Designing a minibinder for an NTF2-related export protein

The target is an NTF2-related export protein-like sequence from Temnothorax ants, possibly a single domain of the full protein. Its binding site lies mostly on beta strands and their adjoining loops, and offers a mix of hydrophobic, polar and charged side chains.

Target sequence: MVLCIFNAYDFDNKHLQNLLDPTIAKVRDFTQLYYEFLDNNRDMVLSMYVDHSFVIWNEHTIAGKEEIKNLWQKLPTSRHMMDSFEAYAIAADQTIFMVKINGFVEYEGYRRLKIRNNLMITAVDNSLKVVNDSIRVTLDNITTSL

Starting minibinder, 78 residues: ELRLSDLNFIDSDFTPNDDDTATFTHTVRPKDPDRADEEITVRAVWRPTPDGLVAVFRDDKGNLIDERVYNLKRPRLV

The predicted pose of the binder on its target:
Amino acid sequence: MVLCIFNAYDFDNKHLQNLLDPTIAKVRDFTQLYYEFLDNNRDMVLSMYVDHSFVIWNEHTIAGKEEIKNLWQKLPTSRHMMDSFEAYAIAADQTIFMVKINGFVEYEGYRRLKIRNNLMITAVDNSLKVVNDSIRVTLDNITTSL
Amino acid sequence: ELRLSDLNFIDSDFTPNDDDTATFTHTVRPKDPDRADEEITVRAVWRPTPDGLVAVFRDDKGNLIDERVYNLKRPRLV
Repeated sequence: MVLCIFNAYDFDNKHLQNLLDPTIAKVRDFTQLYYEFLDNNRDMVLSMYVDHSFVIWNEHTIAGKEEIKNLWQKLPTSRHMMDSFEAYAIAADQTIFMVKINGFVEYEGYRRLKIRNNLMITAVDNSLKVVNDSIRVTLDNITTSL
Repeated sequence: ELRLSDLNFIDSDFTPNDDDTATFTHTVRPKDPDRADEEITVRAVWRPTPDGLVAVFRDDKGNLIDERVYNLKRPRLV
């Protein structure tokens, strides 16, 4: 189990204050759970979406839970490592968050790759949900294979 | 004339705005092979609503491409 502190250090004083905010900390914990599900329990990651969520994975736009399930099932087993985390609340009632995550992903059979997620996250009935995840992975070969 | 289903998304980023909205800026290319050299900027403005979220996608000339409405909360918060 990797401690969040090593992967979430940011030196911007304003950003540090946001990370100490209990609501922003909940969003950070949610994104770590999202990676945990992608790595270790991909069926459960679907519960983190709403019906109209979409994922952009490099050049591929994947809309709806069924198509997102198919995307995750096509990718090799992964291990995500969060390097940085930025979160911004954009609604006065703190129910909508924009999140940037930079880090690395290791896919089985491939070298370590850089990954960036730009997430739109919303609160629904005391739960967080991913509305959009825009993903950029720096690849030479994986975008050209199945 | 562009629709989201006609586009390949190349990259995305976001900027929070001063008015409780946020703008995702997407770099896209048309799926049409005759236009695959074109690189187009699409901006999605995400706005909170009483019931959830609205996202309005426009090209760099301001033409509407798509609008997505999310009903994520119970009504009557106000």

All structures and binding outcomes here are computed predictions, with no experimental measurements behind them. Each candidate makes one mutation in the binder and is compared with the best design so far, which at first is the starting design.

1. Would you expect R68M to destabilise the binder–target complex? No, its predicted stability stays about the same. R68, on the binder's fifth strand, only grazes target F54, and the uncharged methionine makes no lasting contact with the target. The arginine seems to have little to lose here, and the starting design is retained.

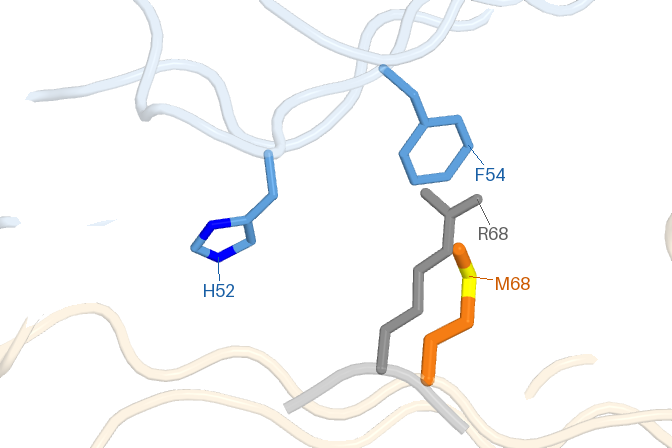
Binder mutation R68M near target H52 and F54, with the old side chain gray, the new one orange and target residues blue, as in all the close-ups. The close-ups each come from a single predicted structure, whose polar contacts are dashed; the text counts only contacts that most of the models share.

2. Is the F14V variant a stronger binder? Yes, it is predicted to be far stronger. On the binder's first strand, F14 lies against target Y88, M98, V99, K100 and N118. Valine gives up Y88 and V99, keeps the others, and hydrogen-bonds through its backbone to target N118. Nearby, binder F9 gains contact with target E59 as binder I10 loses it, and binder P16 meets target M98 as binder F24 trades it for target L119. A compact, beta-branched side chain suits a strand and may let this one settle more closely on the target. F14V is carried forward in the best design so far.

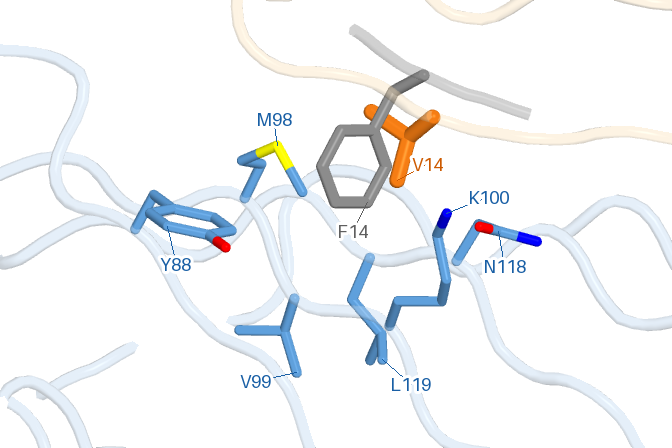
Binder mutation F14V with target Y88, M98, V99, K100, N118 and L119.

3. Does F9Y favour binding or disfavour it? It strongly disfavours predicted binding. Like phenylalanine, tyrosine at this first-strand position rests against target I56 and E59 and pairs backbone to backbone with E59. Elsewhere, binder F57 loses contact with target F54. The added hydroxyl may be hard to accommodate, but such similar contacts do not explain so large a drop. F9 stays.

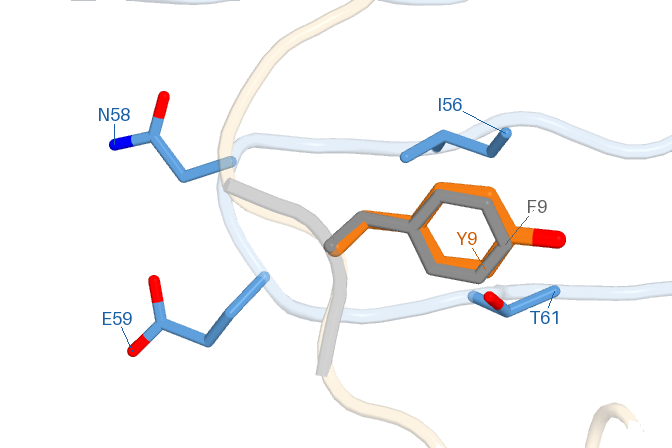
Binder mutation F9Y with target I56, N58, E59 and T61.

4. Would you expect V14R to destabilise the complex? Yes, the prediction is a much less stable complex. V14 nestles against target M98, K100 and N118, whereas the arginine variant cannot be placed on the target with confidence, so its contacts are unknown. A long, positive side chain plausibly fits poorly beside the positive target K100. Together with the phenylalanine result, this suggests that the first strand needs something compact here, and V14 is kept.

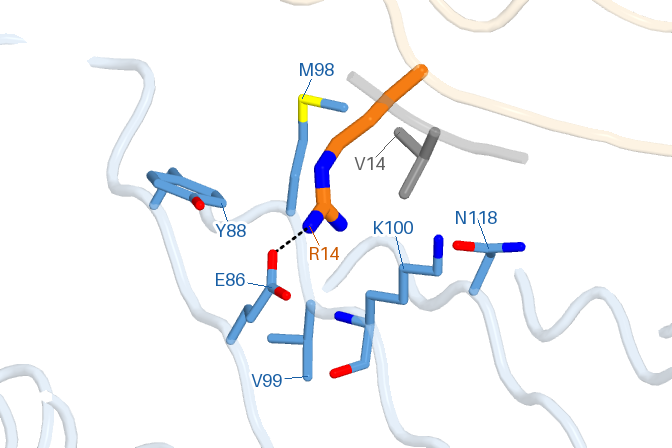
Binder mutation V14R with target E86, Y88, M98, V99, K100 and N118.

5. Is the L53F variant a stronger binder? No, it is predicted to be far weaker. L53, on the binder's fourth strand, fits against the hydrophobic target residues I96 and V131. With phenylalanine, modelling finds no reliable bound arrangement. The ring is also hydrophobic, so its bulk and rigid shape are the likelier problem. The mutation is dropped.

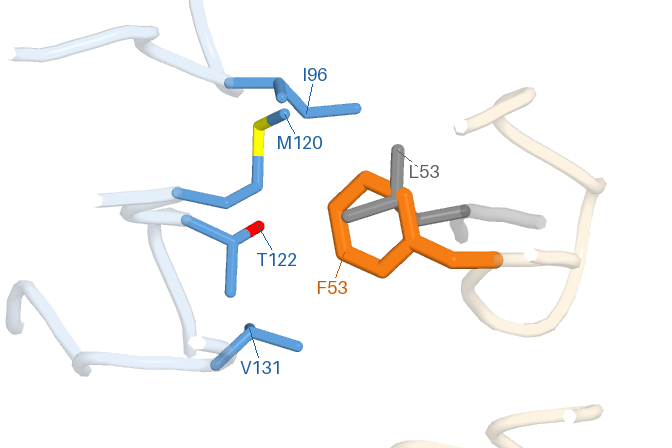
Binder mutation L53F with target I96, M120, T122 and V131.

6. Does P75T favour binding or disfavour it? It favours binding in the prediction. P75, in the binder's C-terminal tail, has no persistent contact with the target. Threonine forms a backbone-to-backbone hydrogen bond with target A123 and also hydrogen-bonds to the backbone of target D125 and N126. Unlike proline, it has both an amide hydrogen and a hydroxyl to donate, which probably helps fasten the tail. Binder R74 now reaches target T95, and binder L77 reaches target K26 and A123. These gains apparently outweigh the contacts that binder F24, P48 and L72 lose with target S134, I90 and V124, respectively. P75T joins F14V in the best design so far.

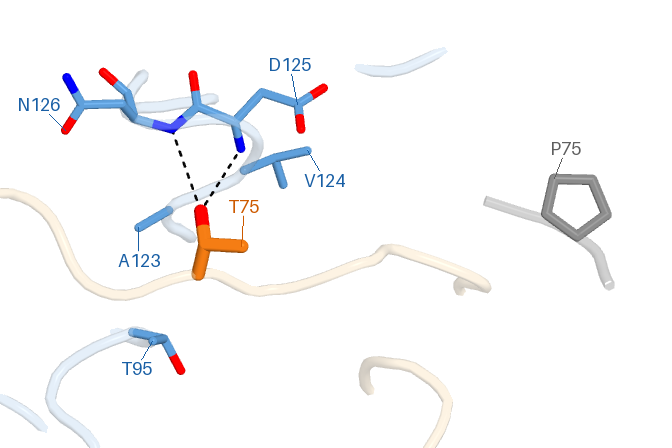
Binder mutation P75T with target T95, A123, V124, D125 and N126, showing the old binder laid onto the new pose.

7. Would you expect R76P to destabilise the complex? No, computed stability is essentially unchanged. R76, the next tail residue, only brushes target D93, Q94, T95 and N126, while proline sits against T95. With no firm arginine interaction to break, this position appears to tolerate proline. The candidate offers no clear gain and is not kept.

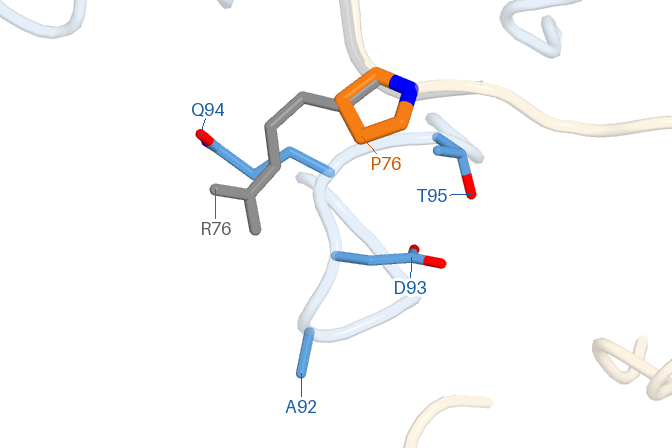
Binder mutation R76P with target A92, D93, Q94 and T95.

8. Is the L77E variant a stronger binder? No, it is expected to bind more weakly. L77 tucks the binder's tail against target K26, A123, N126, S127 and L128, and glutamate retains only N126. Binder V78 also loses its backbone hydrogen bonds to target K26 and N126, although binder L72 regains target V124. Glutamate forms no salt bridge with the nearby lysine, and the patch seems to need a hydrophobic anchor. L77 remains.

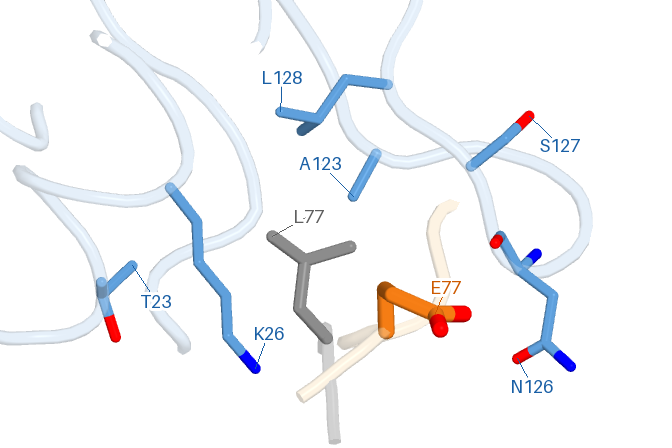
Binder mutation L77E with target T23, K26, A123, N126, S127 and L128.

9. Does L53I favour binding or disfavour it? Neither, according to the prediction. Isoleucine keeps leucine's contact with target I96 and exchanges target V131 for T122. Set beside L53F, this suggests that the fourth-strand position accepts a differently branched aliphatic side chain of the same size more readily than an aromatic ring. Leucine is retained.

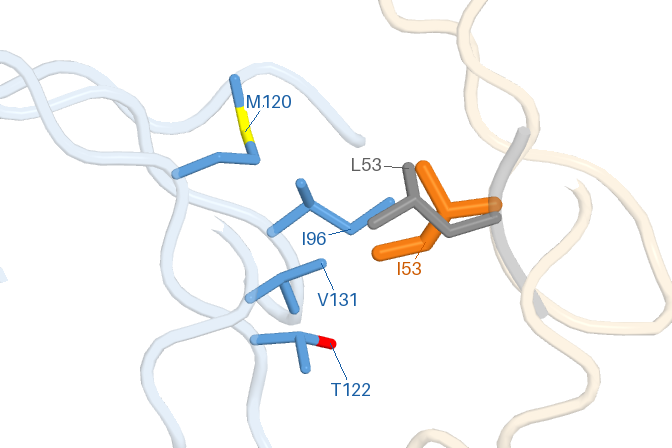
Binder mutation L53I with target I96, M120, T122 and V131.

10. Would you expect V78Q to destabilise the complex? No, the modelled complex is about as stable as before. Whether valine or glutamine, the binder's last residue leans on target N126 and hydrogen-bonds through its backbone to target K26 and N126. Either residue can supply those backbone bonds, which probably explains the tolerance. The best design so far is unchanged.

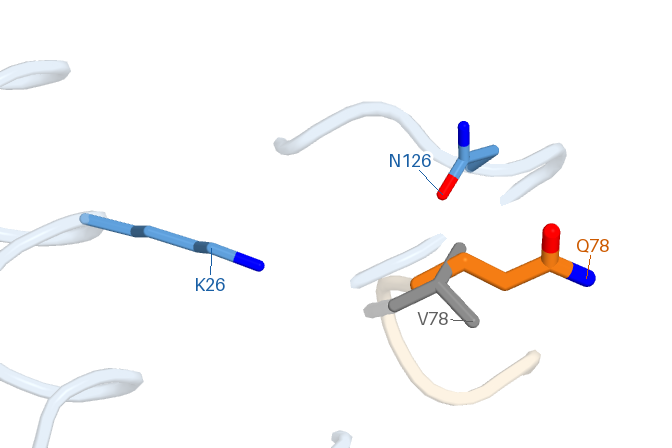
Binder mutation V78Q with target K26 and N126.

11. Is the D20G variant a stronger binder? No, it is predicted to bind about as well. D20, in a binder loop, skims target I90, A91 and A92, and glycine has only a faint contact with I90. The aspartate has no charged partner among these residues, so removing it seems to matter little. The mutation is not adopted.

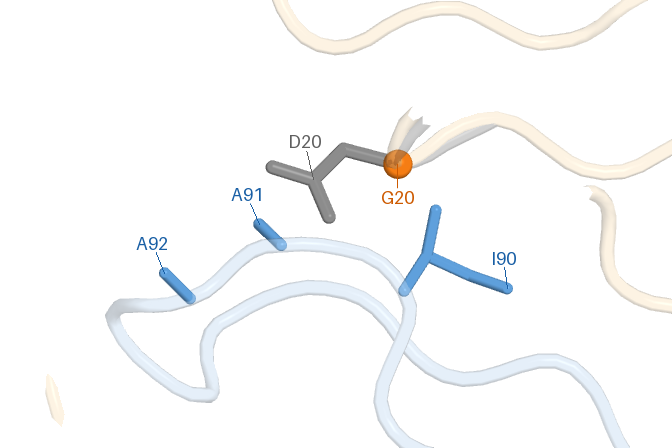
Binder mutation D20G with target I90, A91 and A92.

12. Does N8P favour binding or disfavour it? It disfavours predicted binding. N8, on the binder's first strand, rests against target E59, which proline hardly reaches. Neighbouring binder F9 also stops packing against E59, while binder F24 regains target S134. Proline restricts the backbone and has no amide hydrogen, so it may distort this stretch of strand where it meets the target. N8 is kept.

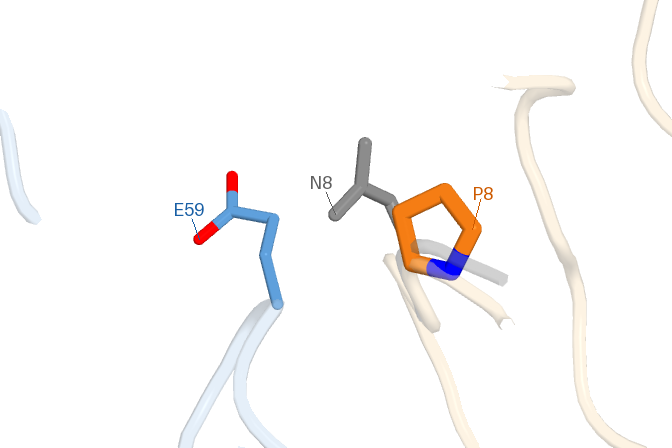
Binder mutation N8P with target E59.

13. Would you expect R68M to destabilise the complex now that F14V and P75T are present? No, predicted stability again stays about level. Here the fifth-strand arginine lightly touches target F54 and A63, and methionine does settle against F54. Methionine suits an aromatic neighbour, yet the new contact brings no clear benefit, so R68 stays.

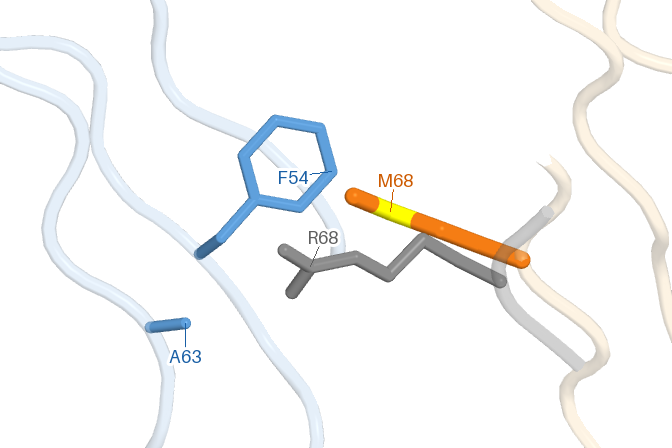
Binder mutation R68M with target F54 and A63.

14. Is the W46F variant a stronger binder? No, its predicted binding is much the same. W46, on the binder's third strand, spans target F54, M120, V131 and N132, and the smaller ring keeps only M120 and N132. Binder L4 takes up target F54, and binder F9 gains contact with target T61 and a backbone hydrogen bond to target R136. Meanwhile, binder V14 and Y70 lose their hydrogen bonds to target N118 and H52, respectively, and binder L53 leaves target I96. The gains and losses appear to balance, and tryptophan is retained.

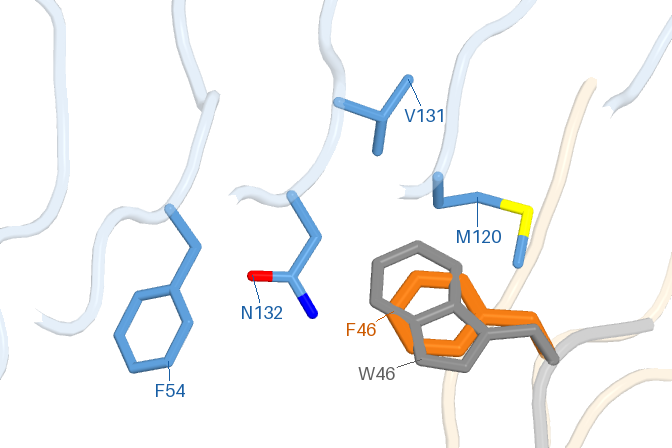
Binder mutation W46F with target F54, M120, V131 and N132.

15. Does A44N favour binding or disfavour it? In the prediction, it does neither. A44, also on the third strand, makes no sustained contact with the target, and asparagine just grazes target F54. Binder F24 picks up target S134 while binder L53 loses target I96. The added amide finds no hydrogen-bond partner on the target and seems to contribute little. A44 stays.

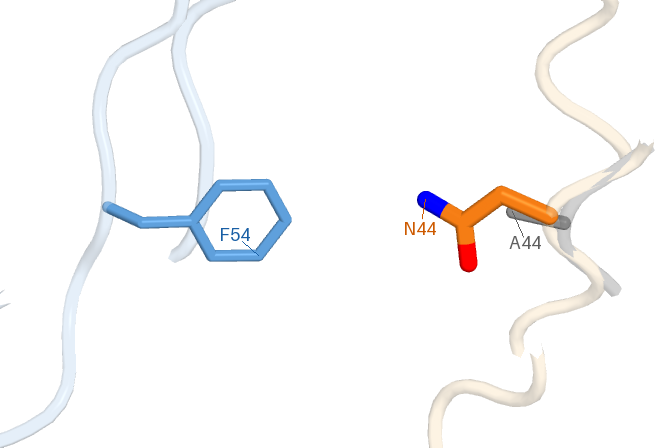
Binder mutation A44N with target F54.

16. Would you expect R74I to destabilise the complex? Yes, the complex is predicted to be less stable. In the binder's tail, R74 forms a salt bridge with target D93, hydrogen-bonds to target T95 and lies along target T95 and I96. Isoleucine preserves the packing but can make neither polar interaction. Further along, binder T75 loses its hydrogen bond to target D125, and binder L77 and V78 lose, respectively, packing and a hydrogen bond with target N126. New links from binder L72 to target V124 and from binder K73 to the target D125 backbone do not compensate. The arginine's charged tip probably helps hold the tail in place, and R74 is kept.

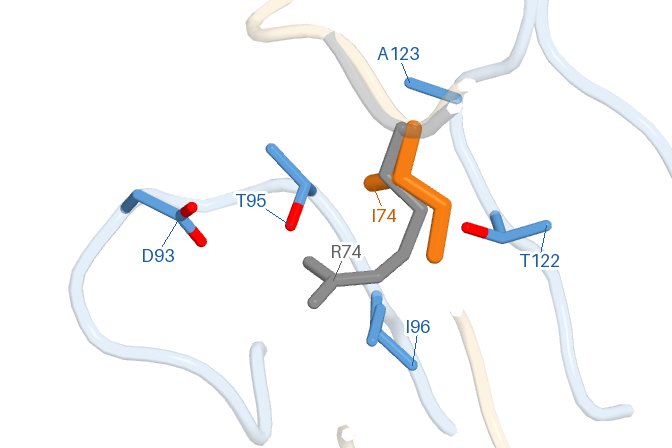
Binder mutation R74I with target D93, T95, I96, T122 and A123.

The best design overall carries F14V and P75T. It has a confidently modelled interface and is predicted to bind far better than the starting design.

Final sequence: ELRLSDLNFIDSDVTPNDDDTATFTHTVRPKDPDRADEEITVRAVWRPTPDGLVAVFRDDKGNLIDERVYNLKRTRLV

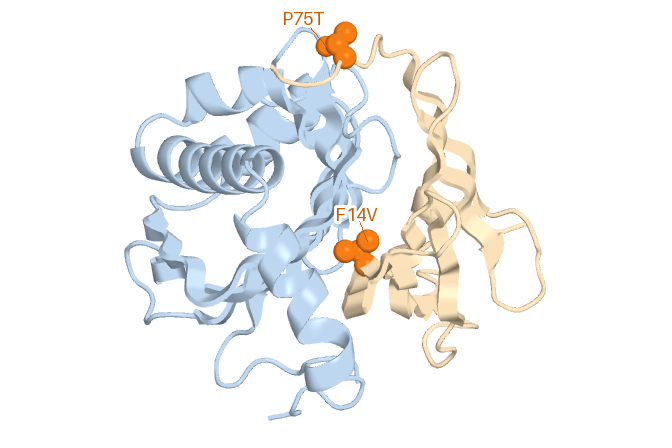
The whole final complex, with the target pale blue, the binder pale orange and the side chains that differ from the start shown as orange spheres.

Along the binder's first strand, the predictions favour compact valine at position 14 against target M98, K100 and N118, and phenylalanine at position 9 against target I56 and E59. Between them, binder D11 and D13 form salt bridges with target R116 and K100, though neither is tested by mutation. In the hydrophobic centre, the predictions favour leucine or isoleucine at binder position 53 beside target I96, and accept either tryptophan or phenylalanine at binder position 46 against target M120.

In the binder's tail, they favour arginine at 74 to pair with target D93, threonine at 75 to hydrogen-bond to the backbone of target A123, D125 and N126, and hydrophobic leucine at 77 between target K26 and L128. Binder positions 20, 44, 68, 76 and 78 tolerate the mutations tried, with no clear gain. For predicted binding, the binder residues to avoid are proline at 8 or 75, tyrosine at 9, bulky phenylalanine or arginine at 14, phenylalanine at 53, isoleucine in place of the charge at 74, and glutamate at 77.